The starting design is an 86-residue minibinder with three helices, modelled against a bacterial ASCH domain-containing protein. Its first helix lies across the target's strands and nearby loops, while the second and third helices meet loops on either side.

Target sequence: MPTAFEAIDRWIDEARAKLENGGLQKGDLDQLHQIISANRKGTRQRLLYLHASTPGIRSQVIGMALHEPVEGSVTEIVVEEQEWPYNTVHDAILDGWQVIHFPDQRTEFDDREIDILGYEFILQKLEVYDG

Starting binder sequence: SNPKYAYARLRFLVFKLLADGREPDVNKELLIEKLEVILDYLFEFIEMIEELAENGEISERDYERFYRLAMAQIRIVEKEIRRLRQ

Binder helix 2 follows the target from Val74 to Glu80, and helix 3 rests against the target loop carrying Ile114 and Asp115. All structures and binding outcomes here are computed, and none has been measured. Each candidate makes one or more substitutions in the best design so far and is compared with it.

What does Asp20Met do in binder helix 1?

Prediction: The candidate scores far below the starting design. Asp20 sits against target Val74 and hydrogen-bonds to the backbone and side chain of target Thr75. Methionine is a poor replacement for those polar bonds, which may be why the binder can no longer be placed reliably.

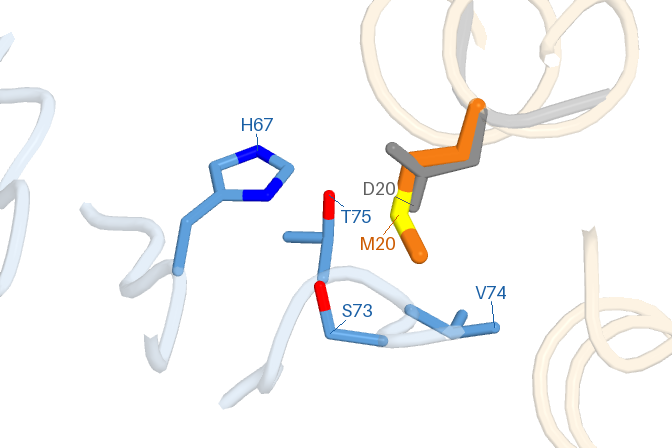
Asp20Met laid onto the earlier design's pose, with the old side chain gray, the new one orange, and target His67, Ser73, Val74 and Thr75 blue. Here and below, any dashes link polar atoms that lie close in one sampled model; only those that persist from model to model count as bonds in the text.

How does Arg65Ile fare in helix 3?

Prediction: It scores about level with the start, and Arg65 stays. Either side chain lies against target Ile114, suggesting that this contact needs no charge. Binder Ala8 loses target Ile116 and binder Leu69 loses target Ile114, at no clear cost.

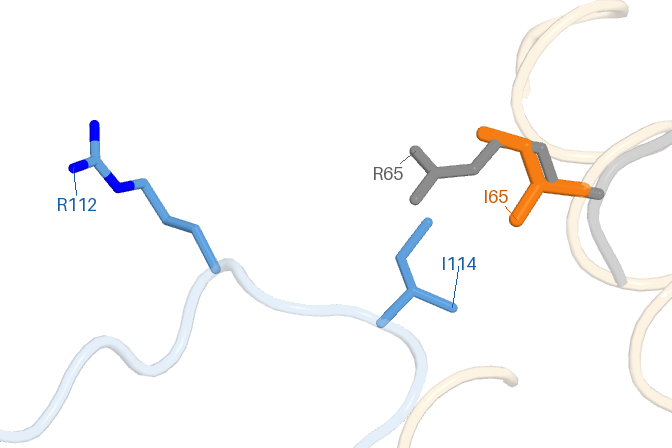
Arg65Ile beside target Arg112 and Ile114.

What about Asp25Leu, in the loop after binder helix 1?

Prediction: Predicted affinity is essentially unchanged, so the substitution is left out. Asp25 only grazes target Gly72, and leucine finds no lasting partner for its hydrophobic side chain. Binder Tyr5 also parts from target Gln60.

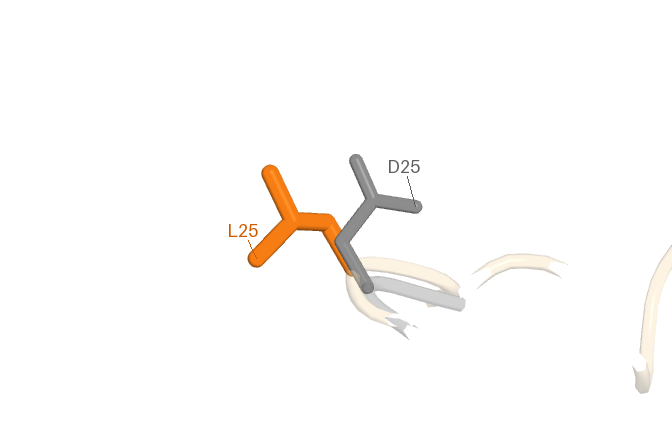
Asp25Leu, with no target residue near enough to draw.

What follows from Ala8Pro in helix 1?

Prediction: Predicted affinity falls, and Ala8 is retained. Alanine nestles against target Ile116, whereas proline only skims target Ile114 and Ile116. Binder Lys4 loses its hydrogen bond to the backbone of target Asp111, and binder Tyr5 loses target Gln60. Proline lacks the backbone NH that a helix uses for hydrogen bonding, so it probably distorts this stretch.

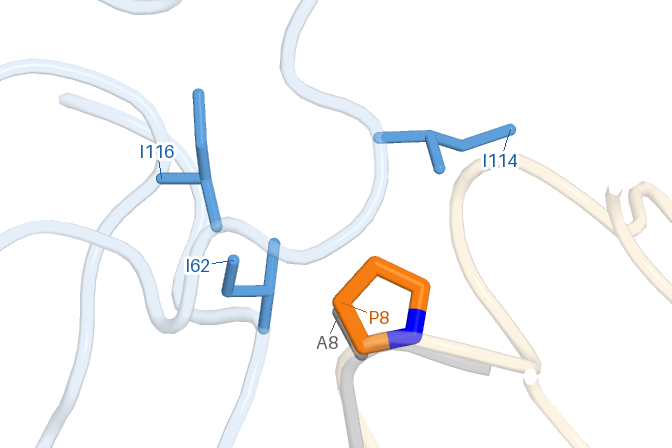
Ala8Pro among target Ile62, Ile114 and Ile116.

How does Arg11Lys, also in helix 1, compare?

Prediction: This candidate scores above the start and becomes the best design so far. Lysine keeps the positive charge, the salt bridge to target Asp115 and the contact with target Leu117. Elsewhere, binder Tyr5 gains target Ile116 while binder Phe15 loses target Leu117, a trade that does not clearly explain the gain.

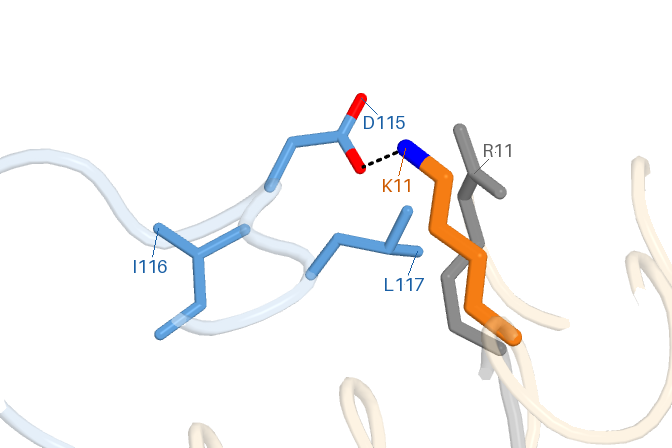
Arg11Lys with target Asp115, Ile116 and Leu117.

What happens with Asp20Lys + Ile38Val, in helices 1 and 2?

Prediction: Predicted affinity falls sharply, and neither substitution is kept. Beforehand, Asp20 hydrogen-bonds to target Thr75 and Ile38 meets target Ile77; afterward, the binder's placement is uncertain. Lysine cannot accept hydrogen bonds as aspartate does, making it a plausible cause, but the effect of the shorter valine cannot be separated out.

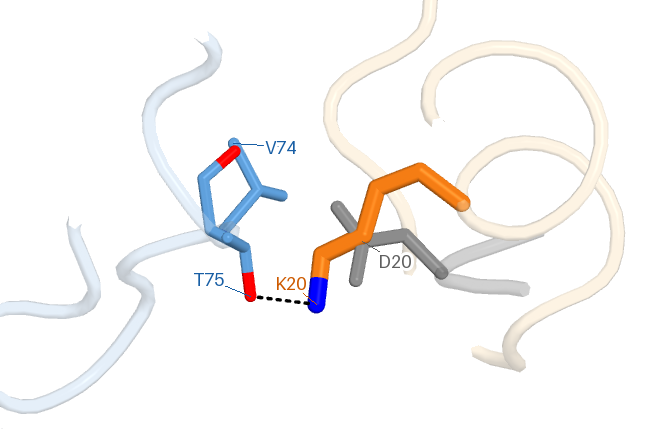
Asp20Lys near target Val74 and Thr75.

Where does Glu23Asp + Asp25Asn, in the loop after helix 1, leave the design?

Prediction: Predicted affinity rises, and both substitutions join Lys11 in the best design so far. Neither old residue holds a consistent target contact. Now Asp23 brushes target Gly72, Asn25 brushes target Glu71 and Gly72, and binder Asn27 forms a backbone-to-backbone hydrogen bond with that glycine. A shorter side chain and less negative charge may let the loop settle near the acidic target Glu71, though neither substitution can be credited alone.

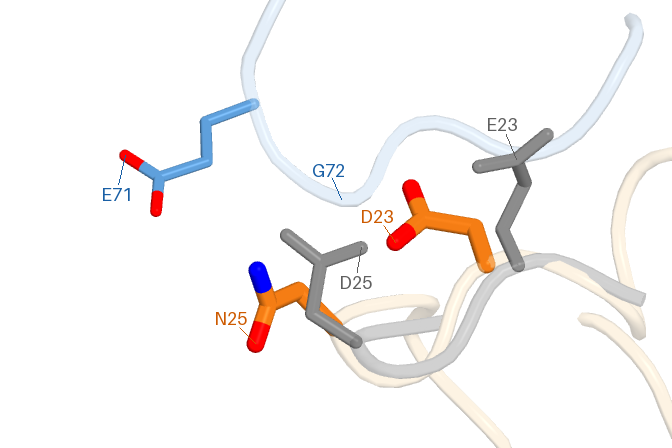
Glu23Asp + Asp25Asn alongside target Glu71 and Gly72.

What is the effect of Leu30Ile in helix 2?

Prediction: The candidate roughly ties the best design so far, which keeps Leu30. Leucine and isoleucine are similar in size and both contact target Val74, so either hydrophobic shape appears to serve.

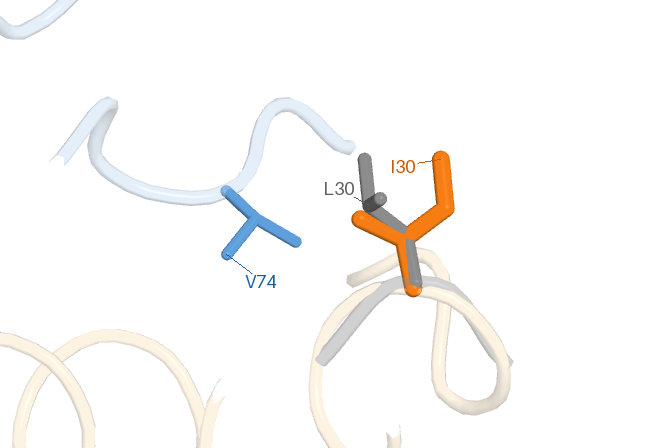
Leu30Ile next to target Val74.

And Leu31Val, one residue along?

Prediction: It scores below the best design so far and is set aside. Valine still reaches target Val74, as leucine does, but binder Leu17 loses target Ile77 and binder Asn27 loses its backbone bond to target Gly72. The longer leucine may help hold these neighbouring parts in position.

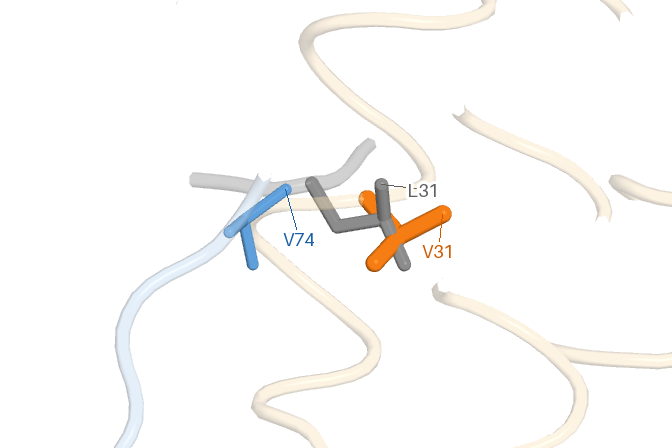
Leu31Val next to target Val74.

What does Asp20Val do in helix 1?

Prediction: Predicted affinity falls steeply, so Asp20 remains. Valine touches target Val74, Thr75 and Ile77, but the hydrogen bonds to Thr75 vanish. Other contacts shift too: binder Arg9 gains packing with target Ile62 and Glu81, while binder Phe12 loses target Tyr49 and Ala65. Added packing apparently cannot make up for the polar bonds.

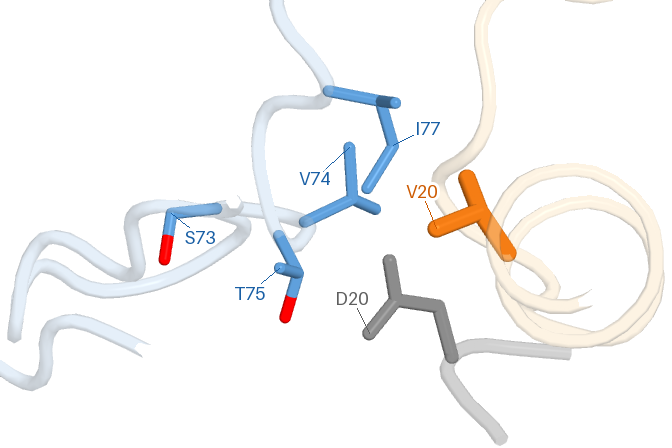
Asp20Val with target Ser73, Val74, Thr75 and Ile77.

How does helix 3 respond to Leu69Val?

Prediction: There is little change in predicted affinity, and Leu69 stays. Leucine spans target Ile114 and Asp115, while the shorter valine reaches only Asp115. Binder Tyr5 also loses target Ile116, so these particular contacts seem dispensable.

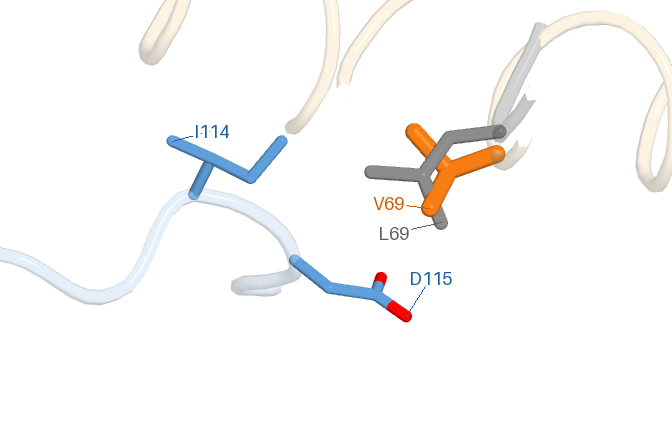
Leu69Val beside target Ile114 and Asp115.

What comes of Leu13Tyr in helix 1?

Prediction: It scores about the same as the best design so far and is not adopted. Tyrosine keeps leucine's contacts with target Ile77 and Val79, and adds packing and backbone hydrogen bonds with target Met64 and Val78. Binder Leu17 loses target Ile77, however, which may offset the additions.

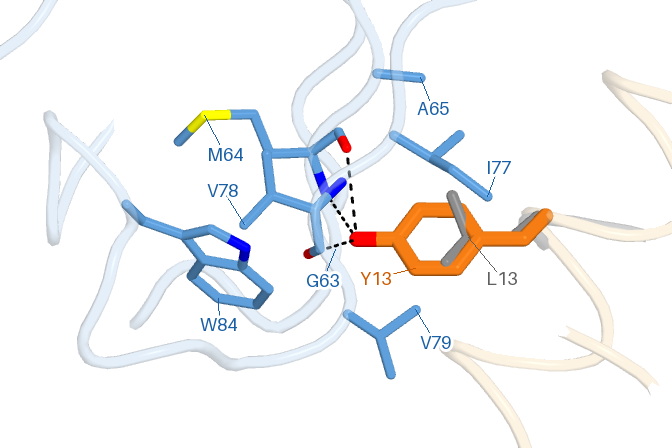
Leu13Tyr among target Met64, Ile77, Val78, Val79 and their neighbours.

What about Tyr5Ser, near the start of helix 1?

Prediction: The candidate scores far below the best design so far and is dropped. Tyrosine lies against target Ser53, Ile62 and Ile116, while the small serine makes no stable contact. Binder Lys4 loses target Ile114 and its hydrogen bonds to the backbone of target Asp111 and Glu113. New salt bridges form, from binder Lys4 to target Asp115 and from binder Lys11 to target Glu113, but they seem not to replace the seating that the ring provides.

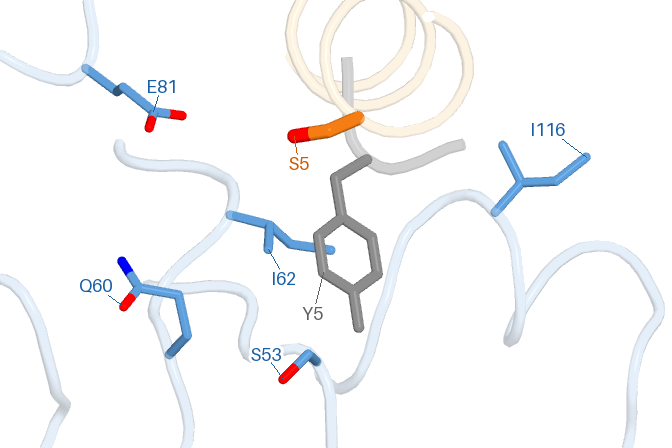
Tyr5Ser with target Ser53, Gln60, Ile62, Glu81 and Ile116.

How does Leu13Val + Leu69Trp fare, across helices 1 and 3?

Prediction: Predicted affinity falls a long way, and both leucines stay. Val13 keeps target Ile77 but loses target Val79, and Trp69 gives up leucine's contacts with target Ile114 and Asp115. Binder Lys4 again loses its hold on target Asp111, Glu113 and Ile114. Bulky tryptophan may fit poorly beside that loop, but neither substitution is tested alone.

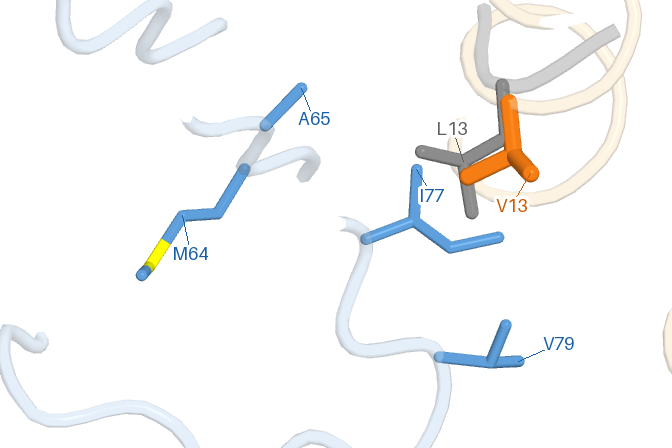
Leu13Val near target Met64, Ala65, Ile77 and Val79.

What happens with Tyr41Leu in helix 2?

Prediction: This one scores below the best design so far, so Tyr41 is kept. Tyrosine rests against target Val79 and Glu80 and hydrogen-bonds to the glutamate; leucine, shorter and without a hydroxyl, retains only Val79. Binder Leu13 and Leu17 also lose target Val79 and Ile77 respectively, suggesting a looser fit along this loop.

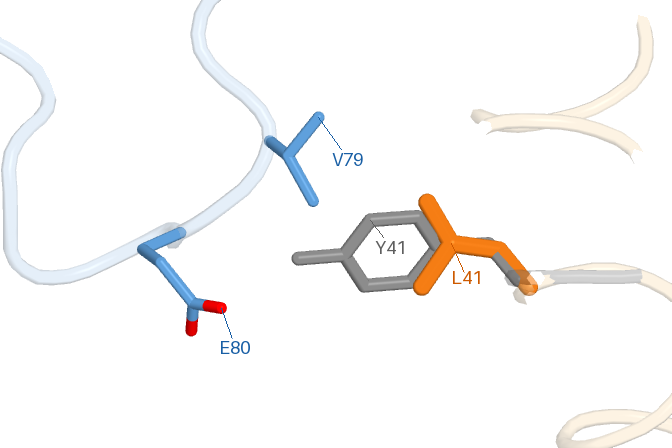
Tyr41Leu beside target Val79 and Glu80.

How does Asp20Ile in helix 1 compare?

Prediction: It scores far below the best design so far and is discarded. Where aspartate bonds to target Thr75, isoleucine offers only hydrocarbon, and no dependable bound arrangement emerges. As with methionine and valine, loss of the hydrogen-bonding carboxylate is the likely cause.

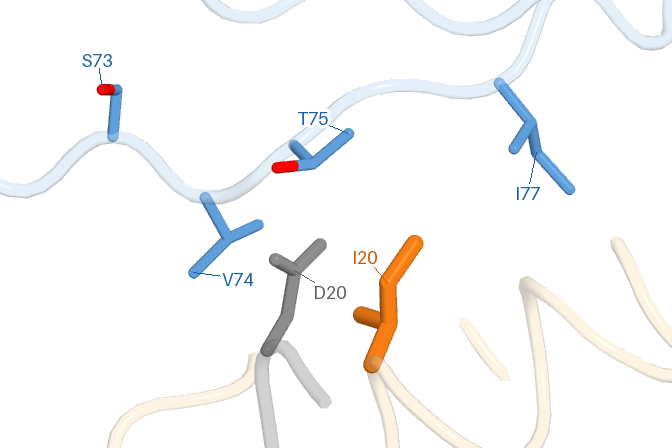
Asp20Ile with target Ser73, Val74, Thr75 and Ile77.

What is the effect of Lys16Leu in helix 1?

Prediction: Predicted affinity falls, leaving Lys16 in place. Leucine preserves the contacts with target Tyr49 and Thr75 but has no charge for the salt bridge to target Glu120. That missing pairing probably accounts for the drop.

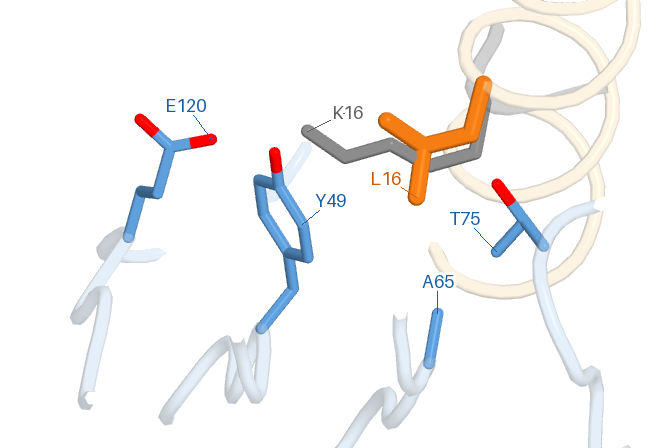
Lys16Leu among target Tyr49, Ala65, Thr75 and Glu120.

What does Ala6Val do in helix 1?

Prediction: Predicted affinity rises, and Val6 is carried forward. Neither alanine nor valine keeps any regular contact with the target, so the contacts at this position do not explain the result. An effect on the binder's own packing is possible.

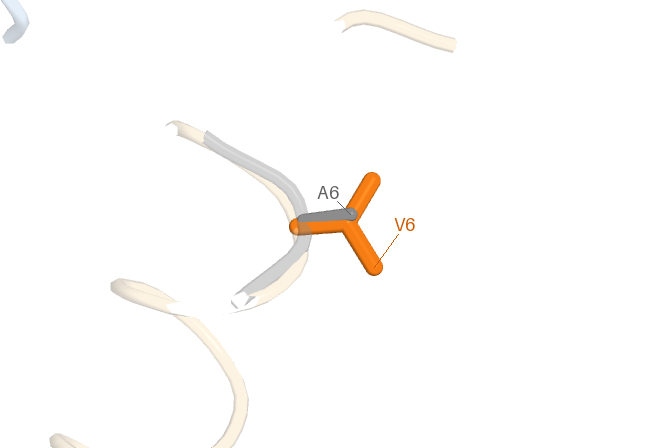
Ala6Val, with no target residue close enough to show.

Which design ranks highest overall?

It carries Ala6Val + Arg11Lys + Glu23Asp + Asp25Asn. It scores far above the starting design, and its interface is predicted with confidence.

Final binder sequence: SNPKYVYARLKFLVFKLLADGRDPNVNKELLIEKLEVILDYLFEFIEMIEELAENGEISERDYERFYRLAMAQIRIVEKEIRRLRQ

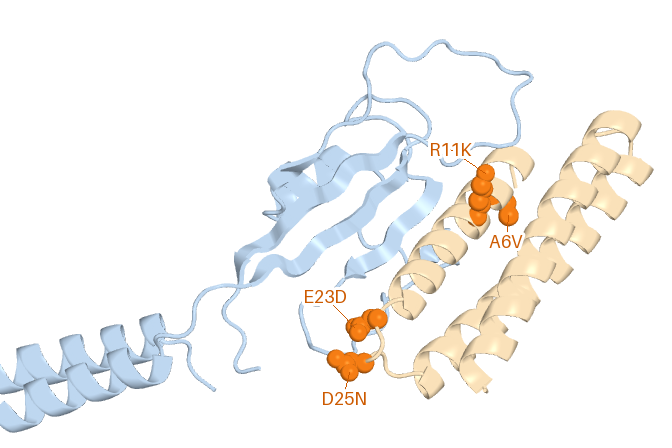
The whole final complex, with the target pale blue, the binder pale orange and the side chains that differ from the start as orange spheres.

What does this target want from a binder?

The predictions favor an interface carried by helix 1, with aspartate at binder position 20 to hydrogen-bond with target Thr75 and a large ring at position 5 against target Ser53 and Ile62. Between them, they favor alanine over proline at 8, a positive charge at 16 for target Glu120, and lysine over arginine at 11 for target Asp115. Binder Phe12 covers the target's strands, though it is never varied.

In helix 2, the predictions favor leucine at 31 against target Val74 and tyrosine at 41 for target Glu80. The preceding binder loop does best with Asp23 and Asn25 together, and valine at 6 helps without a steady target contact. There is some latitude at binder positions 13, 30, 65 and 69, where the single substitutions tried change little.

The changes to avoid are hydrophobic residues at 20, serine at 5, proline at 8, loss of charge at 16 and shorter side chains at 31 or 41, along with the pairs Asp20Lys + Ile38Val and Leu13Val + Leu69Trp. Extra contacts alone do not ensure higher predicted affinity, especially when they come at the expense of a well-placed hydrogen bond.